Interviewer: The target is the PIH1D1/2/3 CS-like domain-containing protein from Pythium insidiosum, perhaps only one domain of it. What chemical problem does this site pose for a nanobody?

Designer: It mixes characters. Exposed strands offer greasy side chains and open backbone groups, while acidic and basic residues sit close by. A binder has to cover the nonpolar part, pair with the backbone and give the charges partners, all at once. Every structure and every outcome we discuss is computed, not measured, so whether any of these designs really binds is unknown.

Interviewer: Here are the two starting sequences, each numbered sequentially from its first residue.
Target: MSSSNQTDSPPSKLKTPSFQVLPGRTATELVVLVHVPDVKSTHERIAVDIGAASKLTVLIPGKYFLQTTLPFQVDERAQVQAAWREPFLQLVCQRVL
Starting nanobody: QVQLVESGGGLVQAGGSLRLSCAVSGRTSDVPYVGWFRQAPGKEREFVAGIFWVSGSTYVADSAKGRFTISRDNAKNSVYLQMDSLKPEDTALYYCAAQEFTDNVNKVSASFYKYWGQGTQVTVSS

The predicted pose of the binder on its target:
Amino acid sequence: MSSSNQTDSPPSKLKTPSFQVLPGRTATELVVLVHVPDVKSTHERIAVDIGAASKLTVLIPGKYFLQTTLPFQVDERAQVQAAWREPFLQLVCQRVL
Amino acid sequence: QVQLVESGGGLVQAGGSLRLSCAVSGRTSDVPYVGWFRQAPGKEREFVAGIFWVSGSTYVADSAKGRFTISRDNAKNSVYLQMDSLKPEDTALYYCAAQEFTDNVNKVSASFYKYWGQGTQVTVSS
Repeated sequence: MSSSNQTDSPPSKLKTPSFQVLPGRTATELVVLVHVPDVKSTHERIAVDIGAASKLTVLIPGKYFLQTTLPFQVDERAQVQAAWREPFLQLVCQRVL
Repeated sequence: QVQLVESGGGLVQAGGSLRLSCAVSGRTSDVPYVGWFRQAPGKEREFVAGIFWVSGSTYVADSAKGRFTISRDNAKNSVYLQMDSLKPEDTALYYCAAQEFTDNVNKVSASFYKYWGQGTQVTVSS
């Protein structure tokens, strides 16, 4: 709220995409589908982080910002793999059982 | 291009503290994740701590948990590593490193970091 002094939030304000969480092919694999219909997959830059308390952050500069808590505890040391499945960004991560 | 310059290293007695700084310059909007690595003689580089620039979320390696804290100052485009309760085993060359935007992320693996500083030496005497 206080950051609303916000000439630094120009027309490039980021959309919040919807997402869904699906089981993967193993007991520990989770698949997150982030709905990003405005994105052409092969040249977009992505920043992804899964932090403490399973907080997922996704940034697609100029287009999308997602910050959410995943419903499962996720291993934050594990690699997060992303793939484009238009109109979705697919993230594959590993849960802790 | 992104440049990283470390400072704050030095010689300190066991139990002491140091604060390392990493000034990030150039196209800083291109590097969403900044981390510290260290390398002792004869050993591989190892991850120490990292911070996701966008959210401020941090991760600290098990060997440094409870002793080291990573933080940022967005106004100065700088990342800090506060190192407390230092041990001789912490003696190493400490590097600041940054990942570029990518569709494949591993926060603890040095091979995922594109930009590297030249390092600052930390020496902890007994």

Designer: In that first parent, CDR3 does most of the work. Its F101 covers target residues R45, I46, A47, L59 and P61, its backbone pairs with target I46, V80 and A82, and its K107 forms salt bridges with target D49 and E76. From CDR2, F52 rests on target A47, D49 and T57, and from CDR1, D30 pairs with target R45.

Interviewer: Start with N106D, near the middle of CDR3. What does it do?

Designer: This mutation is computed to be unfavorable, so the parent stays. N106 lies against target Q79, and D106 still does. Elsewhere, binder N104 loses its hydrogen bond to Q79, while binder S57 gains one to target D49. A likely reason is that the new negative charge finds no positive partner.

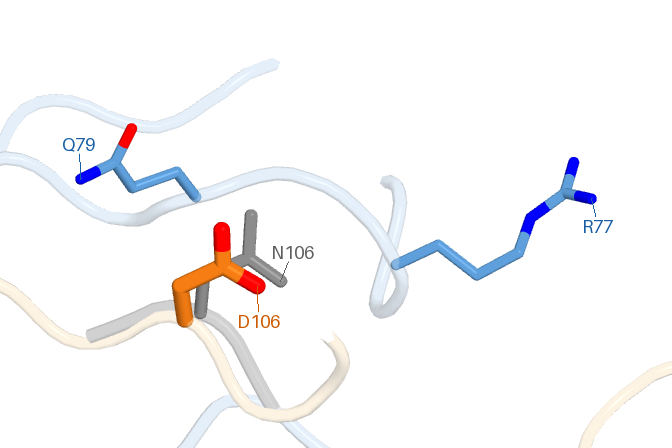
N106D in close-up, with the old side chain in gray, the new one in orange and target residues R77 and Q79 in blue. The close-ups each come from a single predicted structure, whose polar contacts are dashed; the description keeps to bonds found in a majority of the models.

Interviewer: And S57W, at the edge of CDR2?

Designer: S57W is computed to be strongly unfavorable, and the parent is kept. The small serine only grazes target D49, G51 and A52. The model gives no trustworthy placement for W57, so its contacts can't be described. Perhaps there is simply too little room for such a large side chain.

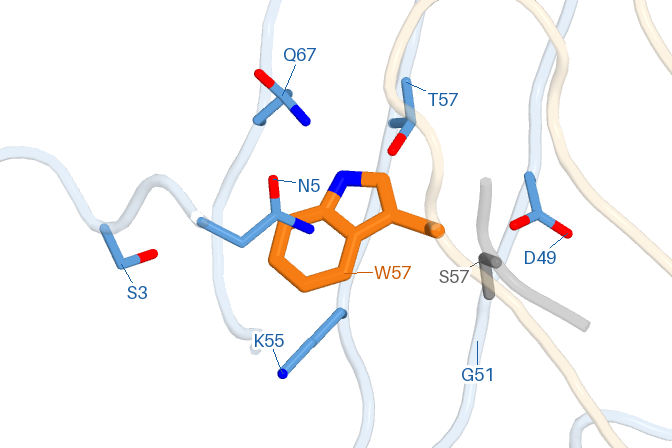
S57W in close-up, with target residues including D49, G51, T57 and Q67.

Interviewer: Next is F112D, late in CDR3. Does a charge work there?

Designer: By a wide margin, the variant is computed to be unfavorable, and it is not carried forward. F112 has just a light contact with target Q79, and the predicted position of D112 is too uncertain to interpret. So slight a contact doesn't explain so large a loss.

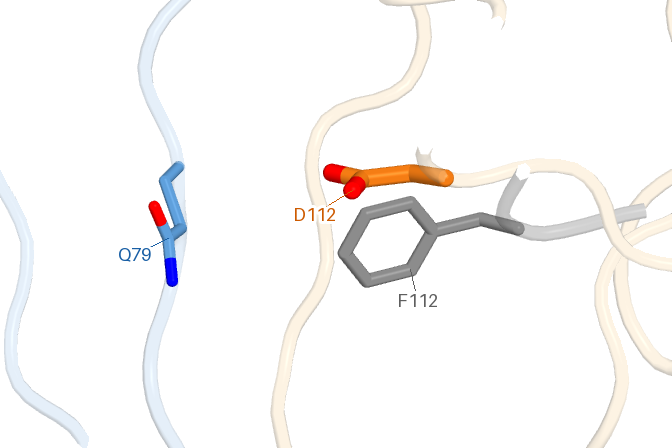
F112D in close-up, beside target residue Q79.

Interviewer: What about T102W, where CDR3 runs along the target?

Designer: T102W is computed to be unfavorable, leaving the parent unchanged. T102 matters here through its backbone, which hydrogen-bonds with the backbone of target I46. With W102 the model can't place the residue reliably. The bulky aromatic ring may disturb that pairing.

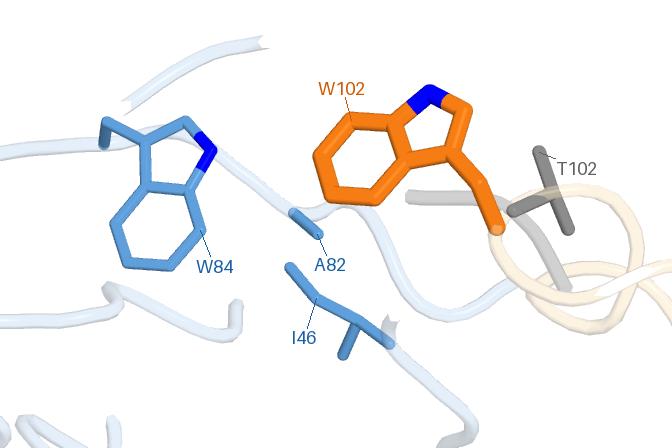
T102W in close-up, with target residues I46, A82 and W84.

Interviewer: K107R keeps the positive charge. Is that enough?

Designer: No, the swap is computed to be strongly unfavorable, and the parent keeps its lysine. K107 forms salt bridges with target D49 and E76, and its side chain also hydrogen-bonds to the backbone of target I50. R107 has no dependable predicted position. The likely lesson is that charge alone isn't sufficient, and that arginine's larger, differently shaped end group suits this spot less well.

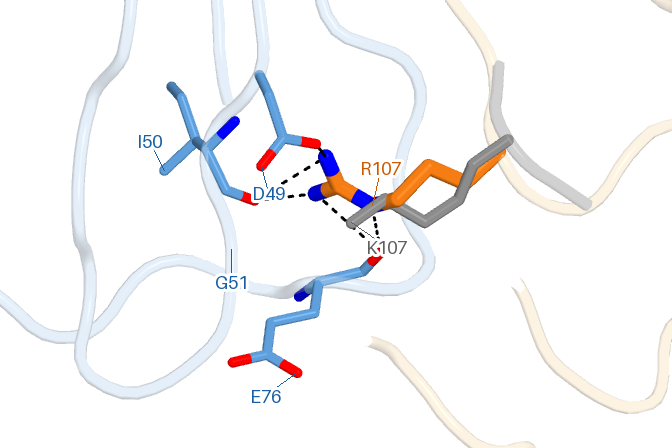
K107R in close-up, with target residues D49, I50, G51 and E76.

Interviewer: Now W53L in CDR2, trading a large aromatic for a smaller greasy residue.

Designer: That one is computed to be favorable, so W53L enters the parent. Neither W53 nor L53 has a steady contact with the target, and the contacts therefore don't explain the gain.

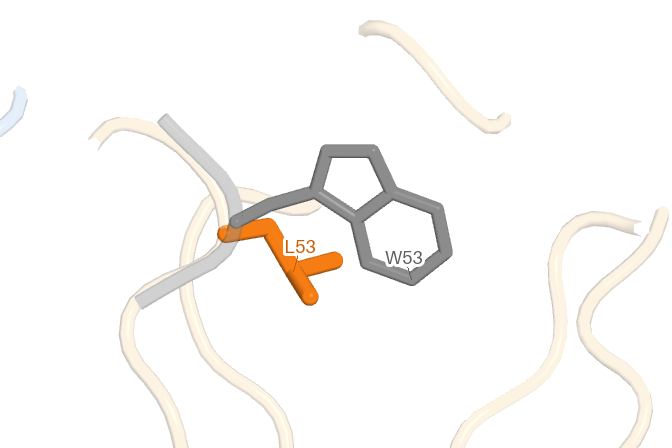
W53L in close-up, with no target residue near enough to be drawn.

Interviewer: Next door is F52. F52Y adds only a hydroxyl group. How does it fare?

Designer: Badly: F52Y is computed to be strongly unfavorable, and F52 stays. In the current parent, F52 covers target A47, V48, D49 and T57. The model isn't sure where Y52 goes. One plausible reason is that the added polar group is poorly suited to a largely nonpolar contact.

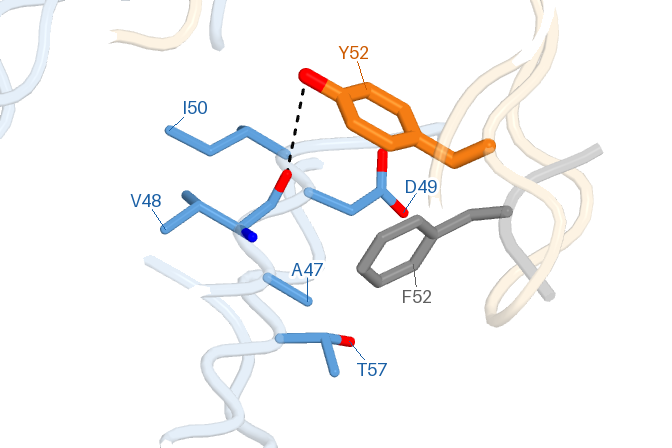
F52Y in close-up, with target residues A47, V48, D49, I50 and T57.

Interviewer: S55L, also in CDR2, would add greasy surface. Does it help?

Designer: It is computed to be strongly unfavorable, so the parent keeps S55. The serine touches target T57, and L55 touches both T57 and Q67. Meanwhile binder F52 loses its contact with target V48. The extra contact is with a polar residue, which may offer leucine little, though that hardly accounts for the size of the drop.

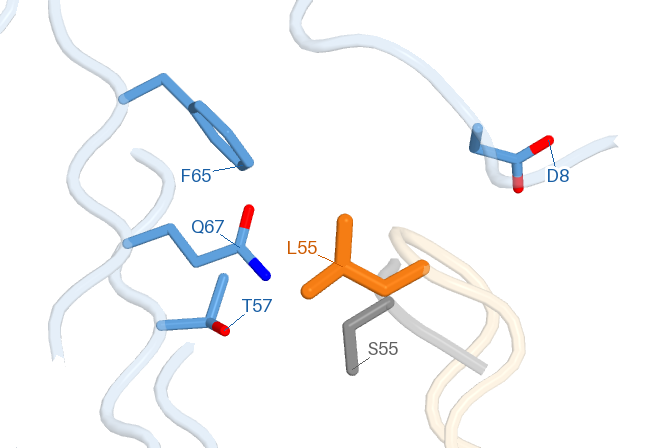
S55L in close-up, with target residues D8, T57, F65 and Q67.

Interviewer: Back to F52, this time as F52H, a smaller and more polar ring.

Designer: F52H is computed to be unfavorable and is set aside. H52 hydrogen-bonds to the backbone of target V48 and still lies against target D49, but the contacts with A47 and T57 are gone. Binder S55 gains a hydrogen bond to D49, while V54 loses target F65 and K107 loses its packing against target E76. The new polar contacts apparently don't make up for the lost nonpolar cover.

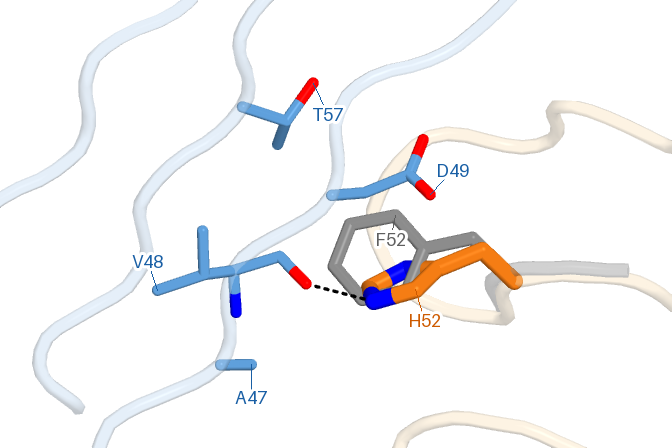
F52H in close-up, with target residues A47, V48, D49 and T57.

Interviewer: Y59S removes a whole aromatic ring from the end of CDR2. What follows?

Designer: The variant is computed to be unfavorable, so Y59 remains in the parent. Y59 lies across target E76 and R77, whereas S59 only brushes E76. Binder D62 picks up a salt bridge with R77, but K107 loses its own with E76. Serine is probably too small to cover these two long side chains.

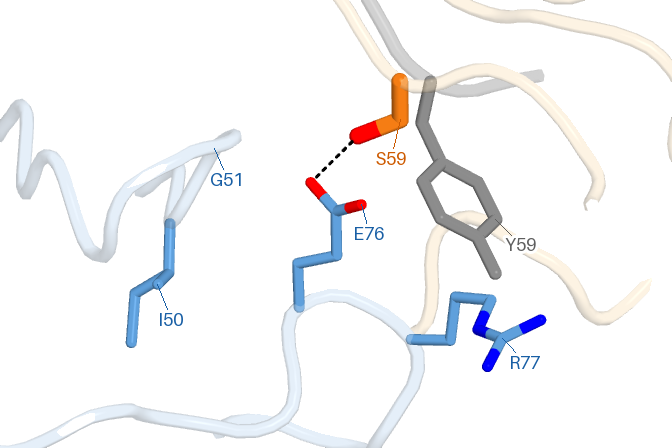
Y59S in close-up, with target residues I50, G51, E76 and R77.

Interviewer: D103L swaps a charge for a greasy side chain in CDR3. Which does the site prefer?

Designer: Leucine, clearly: D103L is computed to be strongly favorable and joins W53L in the parent. D103 contributes a backbone-to-backbone hydrogen bond with target A82. That bond is no longer seen with L103, which instead lies against target E44, I46, A82 and W84. Most of those neighbors are nonpolar, so a greasy side chain is likely the better match.

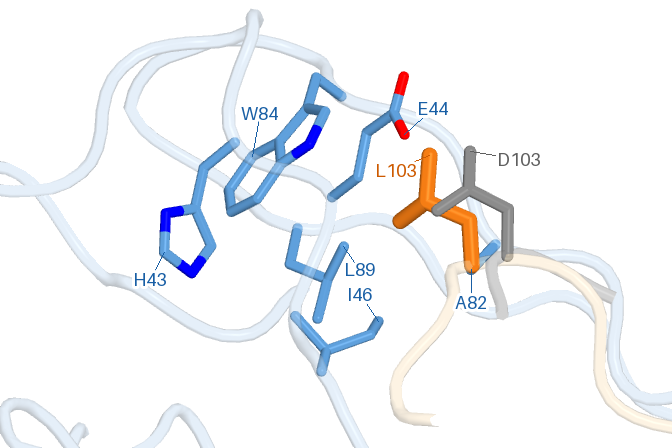
D103L in close-up, with target residues H43, E44, I46, A82, W84 and L89.

Interviewer: Two places along, V105L adds a little more greasy bulk.

Designer: Here the result is computed to be strongly unfavorable, and V105 stays. The valine sits against target V48, and its backbone pairs with that of target V80. L105 loses the pairing and only skims V48, Q79 and V80. Binder F52, N106 and K107 each lose a contact too, with target V48, Q79 and E76 respectively. The backbone of S29 does gain a hydrogen bond to target R45, and S55 gains contact with T57. The longer side chain may not fit in this close pairing.

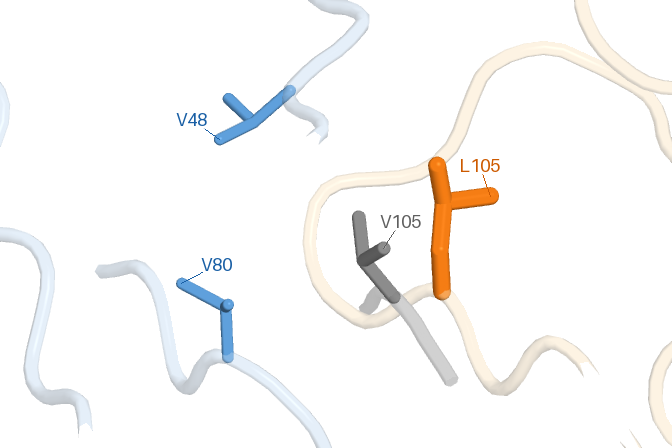
V105L in close-up, with target residues V48 and V80.

Interviewer: T102I revisits a position we have seen, without an aromatic ring this time.

Designer: T102I is computed to be unfavorable, and the parent goes on with T102. The backbone pairing with target I46 disappears, leaving I102 with only a faint contact there. Binder N104 gains a hydrogen bond to the backbone of target A82, which evidently isn't enough. As with tryptophan, a larger greasy side chain seems to suit this spot poorly.

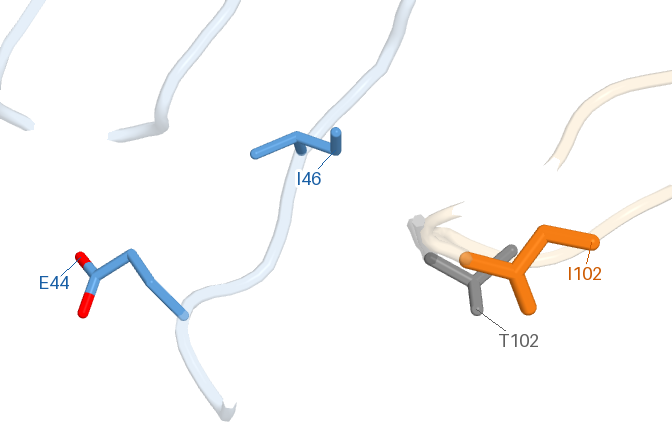
T102I in close-up, with target residues E44 and I46.

Interviewer: And V105A, which makes that valine smaller instead?

Designer: Smaller is no better: V105A is computed to be strongly unfavorable, so V105 is retained. A105 loses both the contact with target V48 and the backbone pairing with V80, and merely grazes Q79. Binder F52 also loses V48. Alanine probably leaves too little nonpolar surface.

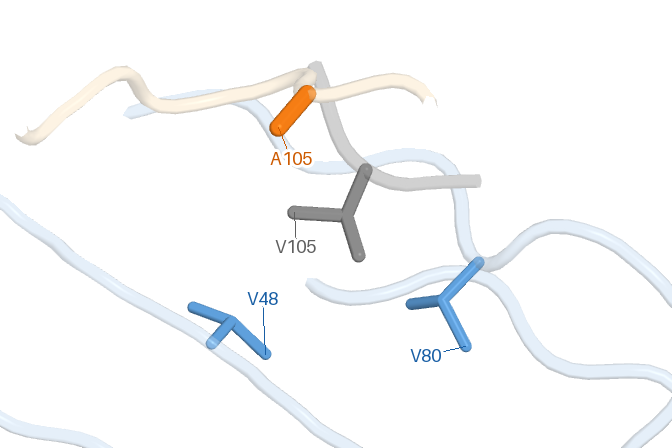
V105A in close-up, with target residues V48 and V80.

Interviewer: Y33R puts a positive charge in CDR1. What does it meet?

Designer: It meets an acid, and the mutation is computed to be favorable, so Y33R joins the parent. Y33 has only a slight contact with target D49. R33 forms a salt bridge with D49 and hydrogen-bonds to the backbone of target V48. Binder N104 also gains a hydrogen bond to the backbone of A82, and V108 reaches R77, while V54 gives up F65. Opposite charges are the likely reason for the gain.

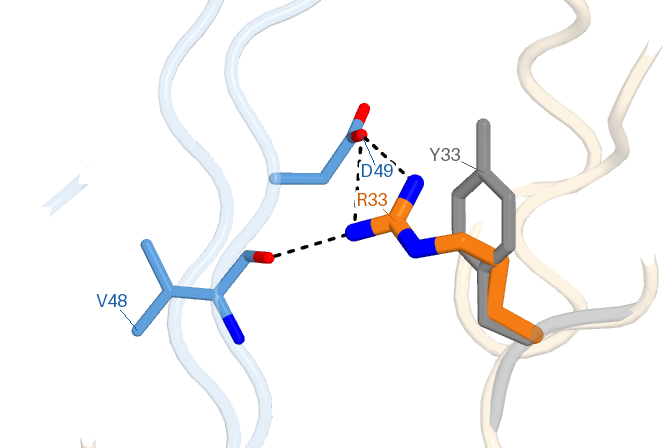
Y33R in close-up, with target residues V48 and D49.

Interviewer: With that arginine in place, could F52N be tolerated?

Designer: No, F52N is computed to be strongly unfavorable, and the parent is unchanged. N52 keeps contact with target D49 but not with A47, V48 or T57. S55 gains a hydrogen bond to D49 and contact with T57, yet R33 loses its bond to the V48 backbone, V105 its contact with V80 and K107 its packing against E76. A small polar side chain likely can't replace the nonpolar cover.

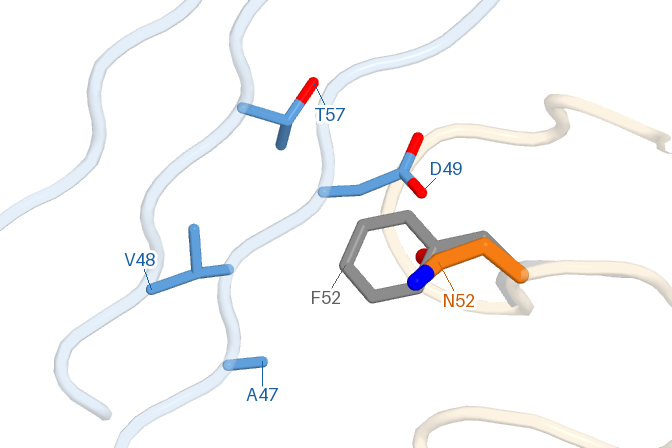
F52N in close-up, with target residues A47, V48, D49 and T57.

Interviewer: So which design comes out best overall?

Designer: The parent carrying Y33R+W53L+D103L, which is computed to be strongly favorable against the start.
Best design: QVQLVESGGGLVQAGGSLRLSCAVSGRTSDVPRVGWFRQAPGKEREFVAGIFLVSGSTYVADSAKGRFTISRDNAKNSVYLQMDSLKPEDTALYYCAAQEFTLNVNKVSASFYKYWGQGTQVTVSS

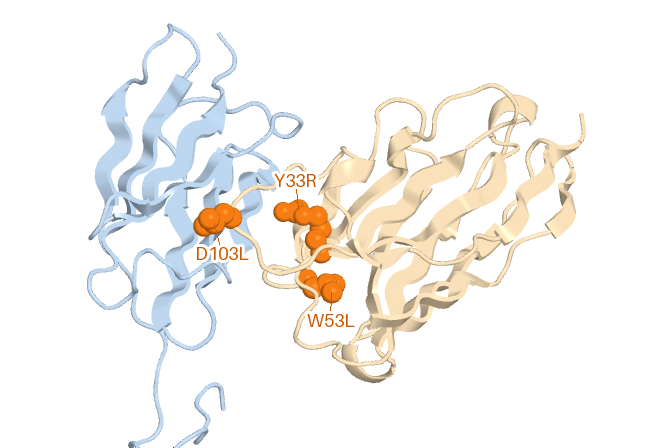
The whole complex, with the target in pale blue, the binder in pale orange and the side chains of Y33R, W53L and D103L as orange spheres.

Interviewer: What, then, does this target want from a binder?

Designer: The predictions favor a nonpolar aromatic at 52, over target A47, V48 and T57; tyrosine, histidine and asparagine all fare worse there. They favor valine at 105, since both leucine and alanine lose the pairing with V80, and threonine at 102 over the larger, greasier tryptophan and isoleucine. At 103, leucine suits the patch around I46 and A82 better than aspartate does. For the charges, they favor arginine at 33 facing D49, and lysine rather than arginine at 107, between D49 and E76. Y59 is worth keeping over E76 and R77. F101 has the broadest greasy contact and D30 pairs with R45, but neither is tested by mutation. What to avoid is extra bulk at 55 and 57, and a negative charge at 106 or 112. The gain from W53L is real in the predictions but unexplained, so it supports no general rule.